Nanobody design against ribonuclease VapC

The target is ribonuclease VapC from Actinomycetota. The site is a stretch of strand with its neighbouring loops and helices, offering backbone hydrogen-bond partners, hydrophobic side chains and several charges. All structures and outcomes here are computed predictions, and none has been checked by experiment.

Target sequence: MIYLDSCALLKFIKPEPESQALRAWRAALPEGTELLTSDLARLEITRTLHRAGVDPQRIAYFVAQAVRGVYLIDLTSTVLARATAYQTPRLGTLDSLHLATADPFRVGLTAFVTYDSELAKAAADFGLPVHAPA

Starting nanobody: DVQLVESGGGLVQAGGSLRLSCAASGFTFSSYLTYWGRQAPGKGREWVSGISRSGGSTYYADSVKGRFTISRDNAKNTLYLQMNNLKPEDTALYYCARLGRGGEPASYWGQGTQVTVSS

Predicted complex (target, then binder):
């Protein structure tokens, strides 16, 4: 299984230096590899596209393209409680939700994909297999 | 067309066991990650246990780890939850779910089966 945060998912719809490497890496994954993210990622991508001035009538299309073929894990009370329990001082609220969403799947994760340096550090400290194709 | 029908709930004494079943139809069951959730009275939904499409990987909430076992039979389109050493705090409506993917149908939940654990 592969977990991707919102910054990684945005690279599927936005041409950035890492976007081509990330797409190539995804295409090279073994057939049947399960891709996961938090349902929060739809909100984060939506807000990012609004801030970037994207036509509001196109945002839903771009969000759907960013998460295409990716499992969306619900934000449950259990996820919120786990995120609340992290004691890491520099871990932001949204990053803590991604970490808490991914944590139950840890045994089966072959990569935790993020380009956010603080989330990457926290994920690595918790023993998640952090990866940032470039 | 999507249906998830849970069964096997009931009243059980603390320390007892139950096996829940979830019959799936109206979609390709073997193509989806599936999970069990629960909702206790007056509480929000809680994720309990998930399983990969093949059944090769299983996942558990900390509160049930070591006591509950998730499994699936893709030939029978059925998801299972074996619940051992049940506690009063396990009392809830248990439901199975098909996890949604982007560009595909949204997540779908069954109506649930009631589990009541008496002290």
């Amino acid at each position: 299984m592969i977990y991707l945060d919102s910054c990684a998912l945005l690279k599927f719809i936005k041409p950035e230096p890492e976007s081509q490497a990330l797409r190539a890496w995804r295409a090279a994954l073994p057939e049947g590899t399960e891709l996961l993210t938090s349902d929060l990622a739809r909100l984060e991508i939506t807000r990012t596209l609004h801030r970037a001035g994207v036509d509001p009538q196109r945002i839903a299309y771009f969000v759907a393209q960013a998460v295409r073929g990716v499992y969306l894990i619900d934000l449950t009370s259990t996820v919120l409680a786990r995120a609340t329990a992290y004691q890491t001082p520099r871990l932001g609220t949204l990053d803590s939700l991604h970490l808490a969403t991914a944590d139950p799947f840890r045994v089966g994760l072959t990569a935790f994909v993020t380009y956010d340096s603080e989330l990457a550090k926290a994920a690595a400290d918790f023993g998640l297999p952090v990866h940032a194709p470039a | 067309d999507v249906q998830l029908v849970e069964s096997g709930g009931g009243l059980v004494q603390a320390g007892g066991s139950l096996r829940l079943s979830c019959a799936a139809s109206g979609f390709t069951f073997s193509s989806y990650l599936t999970y069990w959730g629960r909702q206790a009275p007056g509480k929000g939904r809680e994720w309990v246990s998930g399983i990969s499409r093949s059944g090769g990987s299983t996942y558990y909430a900390d509160s049930v780890k070591g006591r509950f076992t998730i499994s699936r039979d893709n030939a029978k389109n059925t998801l299972y939850l074996q619940m051992n050493n049940l506690k009063p705090e396990d009392t809830a409506l248990y439901y199975c779910a098909r996890l949604g993917r982007g560009g595909e149908p949204a997540s779908y939940w069954g109506q649930g089966t009631q589990v009541t654990v008496s002290s």

Numbering runs sequentially along each chain, not by an antibody scheme. In the starting design, the first lead, CDR3 lies along the target's backbone: binder Gly100 hydrogen-bonds to target Leu72, and binder Gly102 to target Gly69 and Val70. Binder Ser31, Leu33, Leu99 and Arg101 gather around target Tyr71. Each step applies its swaps to the current lead.

Step 1 is Ser52Val + Gly100Trp, whose predicted affinity trails far behind the current lead's. Binder Ser52 in CDR2 only grazes target Glu34, whereas Gly100 pairs with the target's backbone. The variant has no reliable pose, plausibly because an indole cannot fit where the two chains run so close.

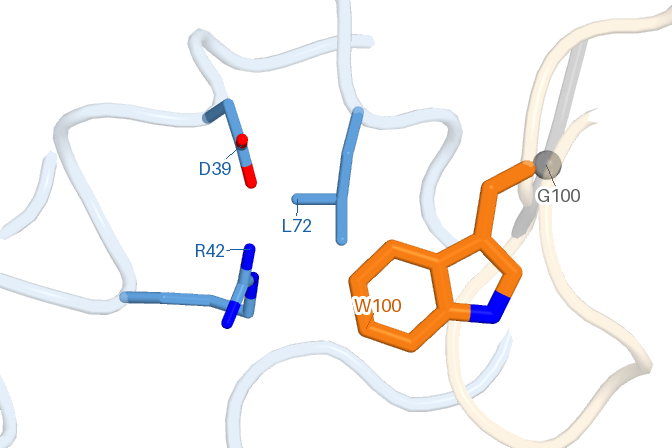
Gly100Trp near target Asp39, Arg42 and Leu72, with the old side chain gray, the new one orange and target residues blue. In every panel, a dashed line is a polar contact in that particular model; the text counts only contacts that most of the models share.

The short version for step 2, Tyr32Trp + Gly102Met: much worse binding is expected. Binder Tyr32 in CDR1 only brushes target Tyr71, so disruption of the Gly102 backbone bonds is the likelier cause, though the variant cannot be placed with confidence.

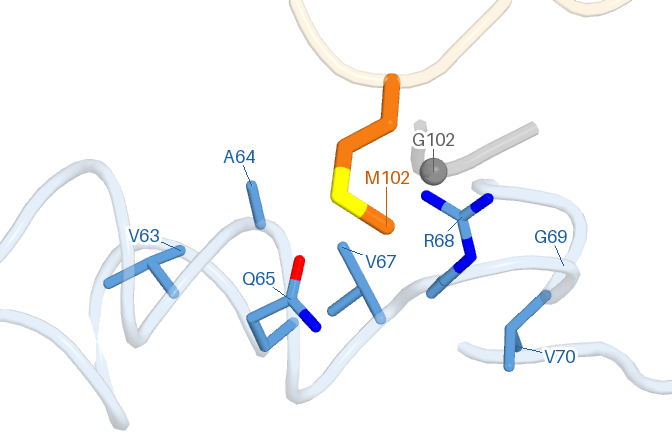
Gly102Met overlaid on the lead's pose, near target Val67, Arg68, Gly69 and Val70.

In step 3, the Ser52Thr + Arg101Ile form is predicted to perform about on a par with the current lead. Binder Thr52 now rests against target Glu34, while binder Arg53 loses its packing there. In CDR3, Ile101 keeps target Gly69 and Tyr71 but lets go of Val70. Gains and losses seem to cancel, and the lead stays.

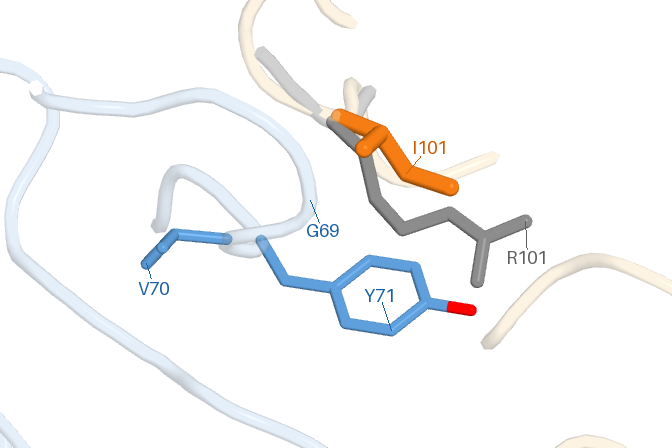
Arg101Ile beside target Gly69, Val70 and Tyr71.

Should Ser31Asp + Tyr59Ala be adopted in step 4, the target is expected to be held about equally tightly. Binder Asp31 preserves the backbone hydrogen bond to target Tyr71. In CDR2, Ala59 loses the ring's contact with target Met1 but still reaches Phe105, suggesting the ring is dispensable here. Neither swap is kept.

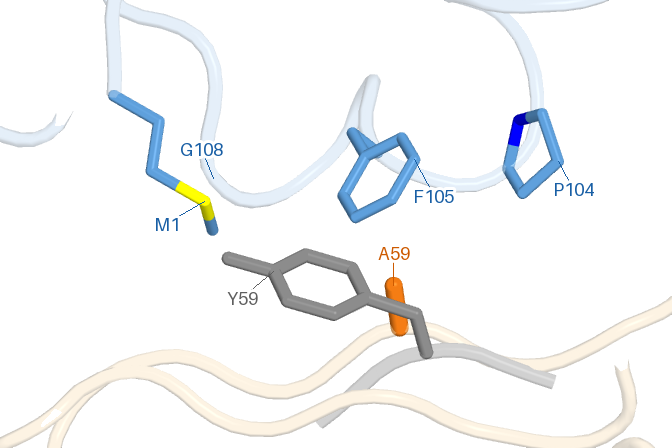
Tyr59Ala near target Met1, Pro104, Phe105 and Gly108.

Step 5 is Gly100Leu + Gly102Arg, and in silico its affinity declines sharply. Both backbone-pairing glycines acquire large side chains, and no dependable pose emerges. Glycine permits close approach and unusual backbone angles, either of which this loop may need.

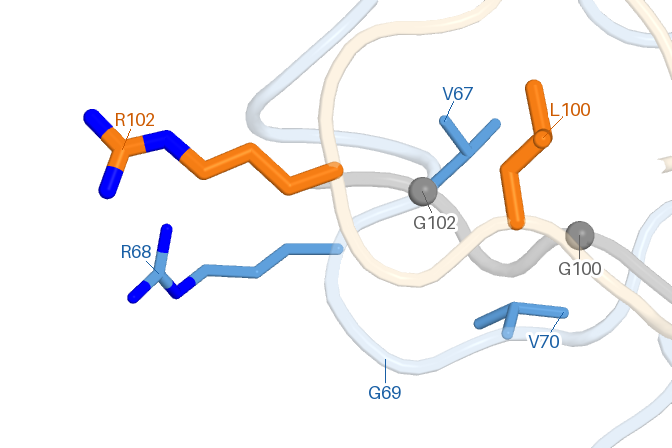
Gly100Leu + Gly102Arg overlaid on the lead's pose, near target Val67 through Val70.

In step 6, the predicted affinity conferred by Ser31Arg + Tyr32Arg roughly equals that of the current lead. Both CDR1 arginines merely skim target Tyr71, and the backbone hydrogen bond from position 31 is lost, apparently at little cost. Binder Tyr59 picks up target Gly108. The lead is unchanged.

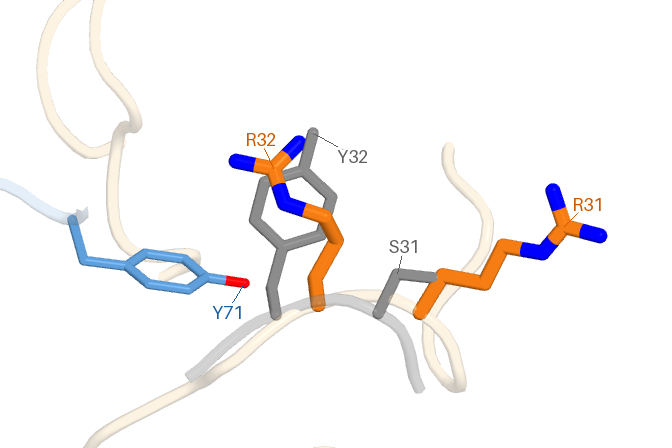
Ser31Arg + Tyr32Arg beside target Tyr71.

The short version for step 7, Ser31Ile + Tyr32Thr: worse predicted binding. The same two positions by target Tyr71 now carry beta-branched side chains, which may strain the CDR1 backbone. The pose is too uncertain for contacts to explain the loss.

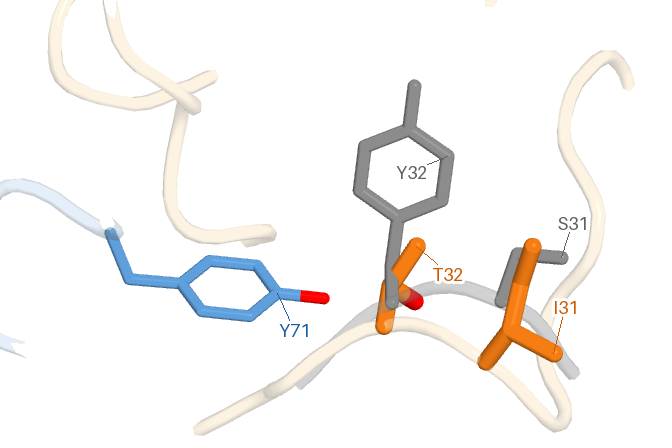
Ser31Ile + Tyr32Thr beside target Tyr71.

Against the target, step 8's Ser31Val + Gly100Val + Arg101Leu form is predicted to perform worse than the current lead. All three original residues engage the target between Gly69 and Leu72, and the variant finds no convincing placement. Crowding at binder position 100 and branching at 31 would both fit earlier steps.

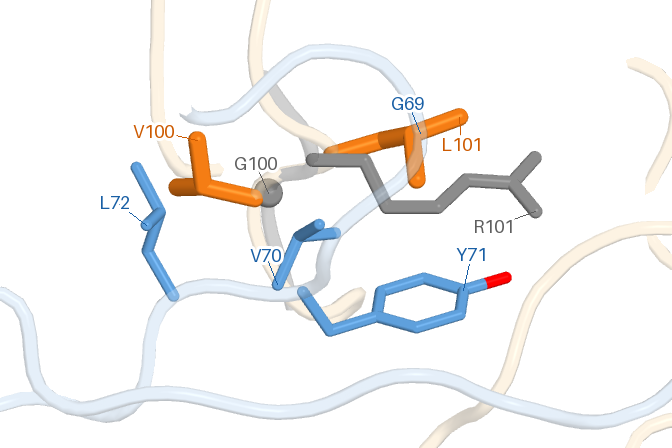
Gly100Val + Arg101Leu along target Gly69 through Leu72.

With Leu33Met + Gly102Trp in step 9, the target is expected to be held far more weakly. In the lead, CDR1 Leu33 both lies against target Tyr71 and forms a backbone hydrogen bond with it. The variant's pose is unresolved; bulk at binder position 102 is again suspect, though Met33 may contribute.

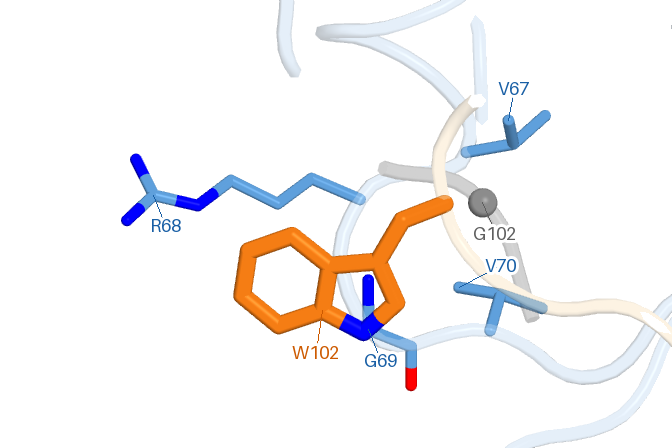
Gly102Trp near target Val67, Arg68, Gly69 and Val70.

Step 10 is Leu99Tyr + Ala106Pro, and in silico its affinity improves greatly, making it the current lead. In CDR3, Tyr99 covers target Tyr71 and Ile73 as leucine does, and Pro106, like alanine, has no lasting contact. Elsewhere, framework Arg45 and Trp47 gain backbone hydrogen bonds to target Ser77 and Thr78, respectively. Proline may stiffen the loop in a useful shape, but the two swaps are not tested apart.

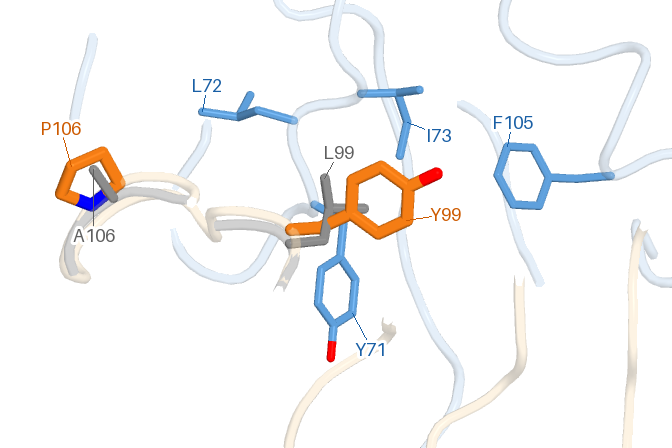
Leu99Tyr + Ala106Pro near target Tyr71, Leu72, Ile73 and Phe105.

In step 11, the predicted affinity conferred by Gly56Asp + Ser57Lys + Gly103Glu exceeds that of the current lead, and all three are carried forward. The two CDR2 positions make no steady contact before or after. In CDR3, Gly103 hardly reaches target Arg68, whereas Glu103 settles against Ala64 on a target helix. Binder Pro106 also gains target Asp39. This added surface may outweigh the backbone bonds lost to target Tyr71 and Gly69.

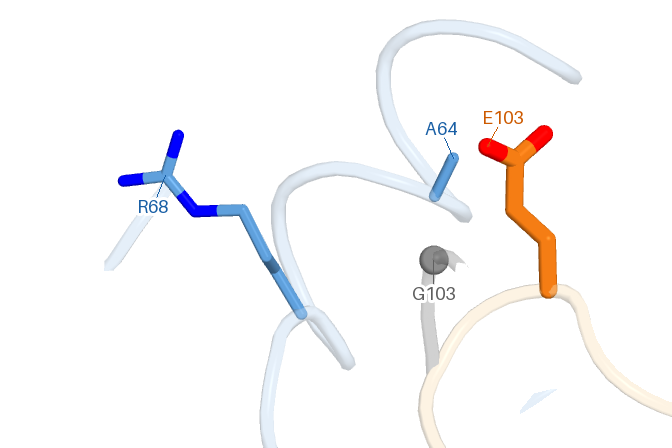
Gly103Glu near target Ala64 and Arg68.

The short version for step 12, Glu103Asn + Ser107Lys: much worse predicted binding. Binder Asn103 still meets target Ala64, but without a charge. In CDR3, Lys107 lies against target Asp74 yet lacks serine's hydrogen bond to it. An opposite charge seemingly does not guarantee a better partner, although either swap could be responsible.

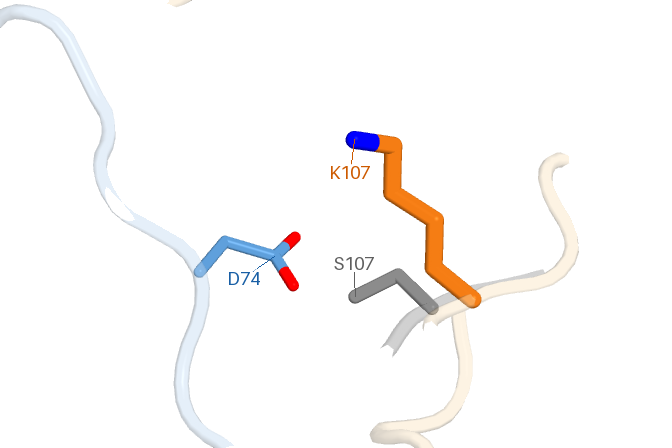
Ser107Lys beside target Asp74.

In step 13, the Tyr99Asp + Glu103Ser form is predicted to perform far worse than the current lead. In that lead, binder Tyr99 sits on target Ile73 and Phe105, and Glu103 on target Ala64. The variant has no trustworthy pose. Burying a carboxylate in a hydrophobic patch is probably costly, and serine lacks glutamate's reach and charge.

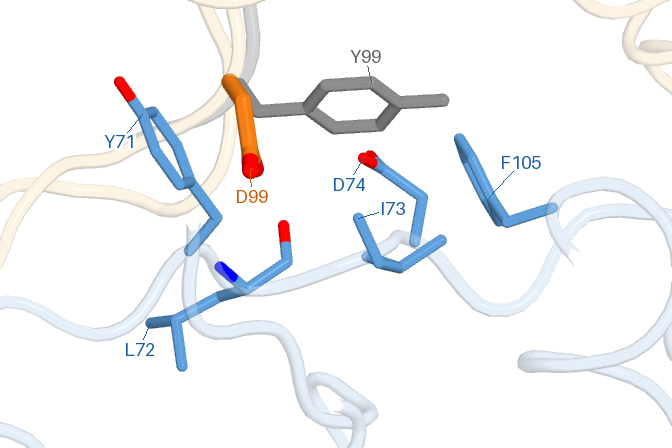
Tyr99Asp overlaid on the lead's pose, near target Tyr71, Ile73, Asp74 and Phe105.

Should Tyr99Leu + Pro106Ala be adopted in step 14, the target is expected to be held much more weakly. This reverses step 10. Binder Leu99 touches target Tyr71 and Ile73 but not Phe105, and Ala106 gives up proline's contacts with target Asp39 and Leu72. The pair again matters, with each swap's share unknown.

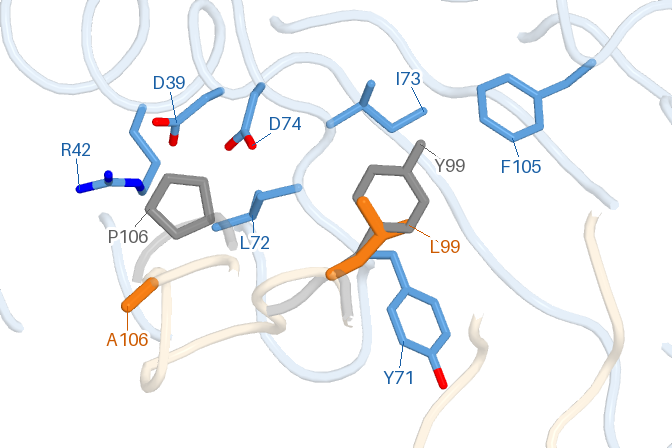
Tyr99Leu + Pro106Ala near target Asp39, Tyr71, Leu72, Ile73 and Phe105.

Step 15 is Tyr99Pro + Pro105Glu, and in silico its affinity improves, so it becomes the current lead. Binder Pro99 nestles against target Tyr71 and Ile73, while binder position 105 still has no stable contact. In CDR1, Leu33 regains its backbone bond to target Tyr71, and Tyr35 adds packing and a hydrogen bond to the backbone of target Asp74. A compact residue at 99 may let these neighbours seat better.

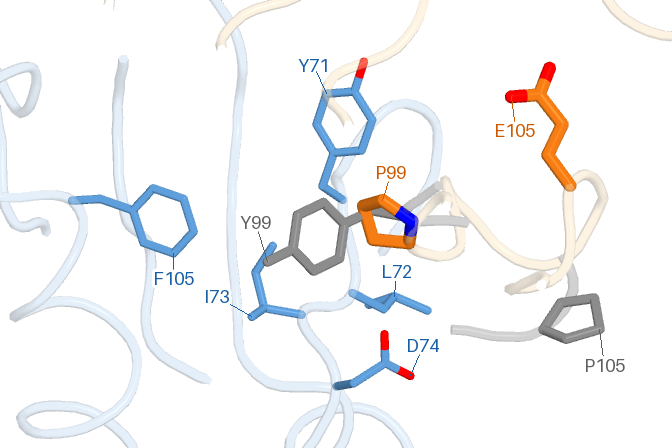
Tyr99Pro + Pro105Glu, with target Tyr71, Ile73, Asp74 and Phe105.

In step 16, the predicted affinity conferred by Ser52Arg + Gly102Met + Ser107His falls far short of the current lead's. Larger side chains put at risk the bonds from binder Gly102 to target Val70 and from binder Ser107 to target Asp74. No clear pose results, as with Met102 in step 2.

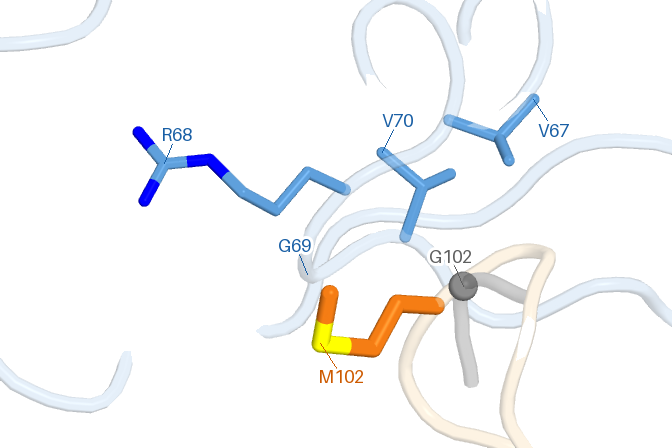
Gly102Met overlaid on the lead's pose, near target Val67 through Val70.

The short version for step 17, Tyr32Ala + Tyr35Asn: little predicted change, so the lead stays. Binder Ala32 remains marginal to target Tyr71. Asn35 loses tyrosine's hold on target Asp74, as do binder Ser107 and Trp109. New hydrogen bonds from binder Arg101 and Glu104 to the backbone of target Gly69 may compensate.

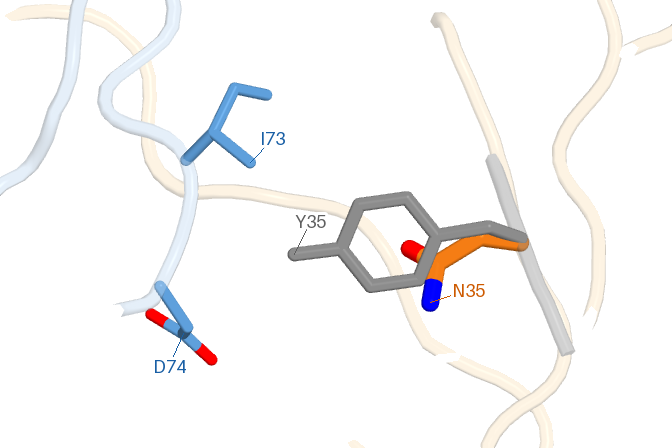
Tyr35Asn near target Ile73 and Asp74.

The best design is the one from step 15, predicted to bind far better than the start. It carries Gly56Asp + Ser57Lys + Leu99Pro + Gly103Glu + Pro105Glu + Ala106Pro.

Final sequence: DVQLVESGGGLVQAGGSLRLSCAASGFTFSSYLTYWGRQAPGKGREWVSGISRSGDKTYYADSVKGRFTISRDNAKNTLYLQMNNLKPEDTALYYCARPGRGEEEPSYWGQGTQVTVSS

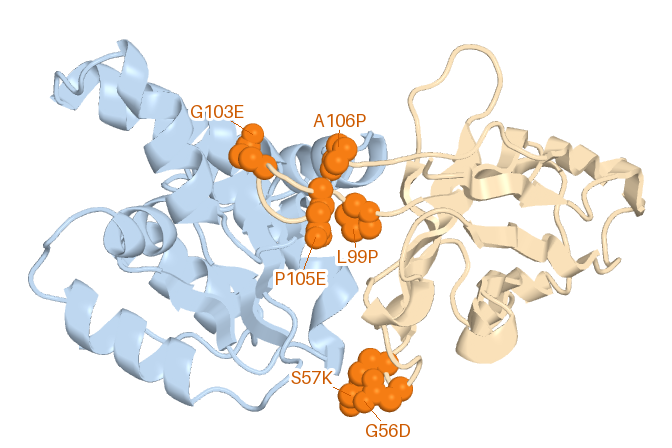
The final complex, with the target pale blue, the binder pale orange and side chains that differ from the start as orange spheres.

The predictions favor a CDR3 that pairs with the backbone of target Val70 and Leu72, with glycine at binder positions 100 and 102; every variant replacing either fares worse, though always alongside another swap. Binder position 99 suits a side chain with nonpolar surface for target Ile73 and its neighbours, such as proline or tyrosine, accompanied by Pro106. The best design also has Glu103 in a salt bridge with target Arg42, and a small hydroxyl, Ser107, facing target Asp74. Binder Leu33 covers target Tyr71, binder Trp47 and Tyr59 cover target Pro104 and Phe105, and framework Arg45 and Asp62 engage target Ser77 and Arg82.

Binder positions 32, 35, 59 and 101 tolerate some change. The predictions disfavor bulk at the two glycines and, more tentatively, an acid at 99, large residues at 107, loss of glutamate at 103 and beta-branching at 31.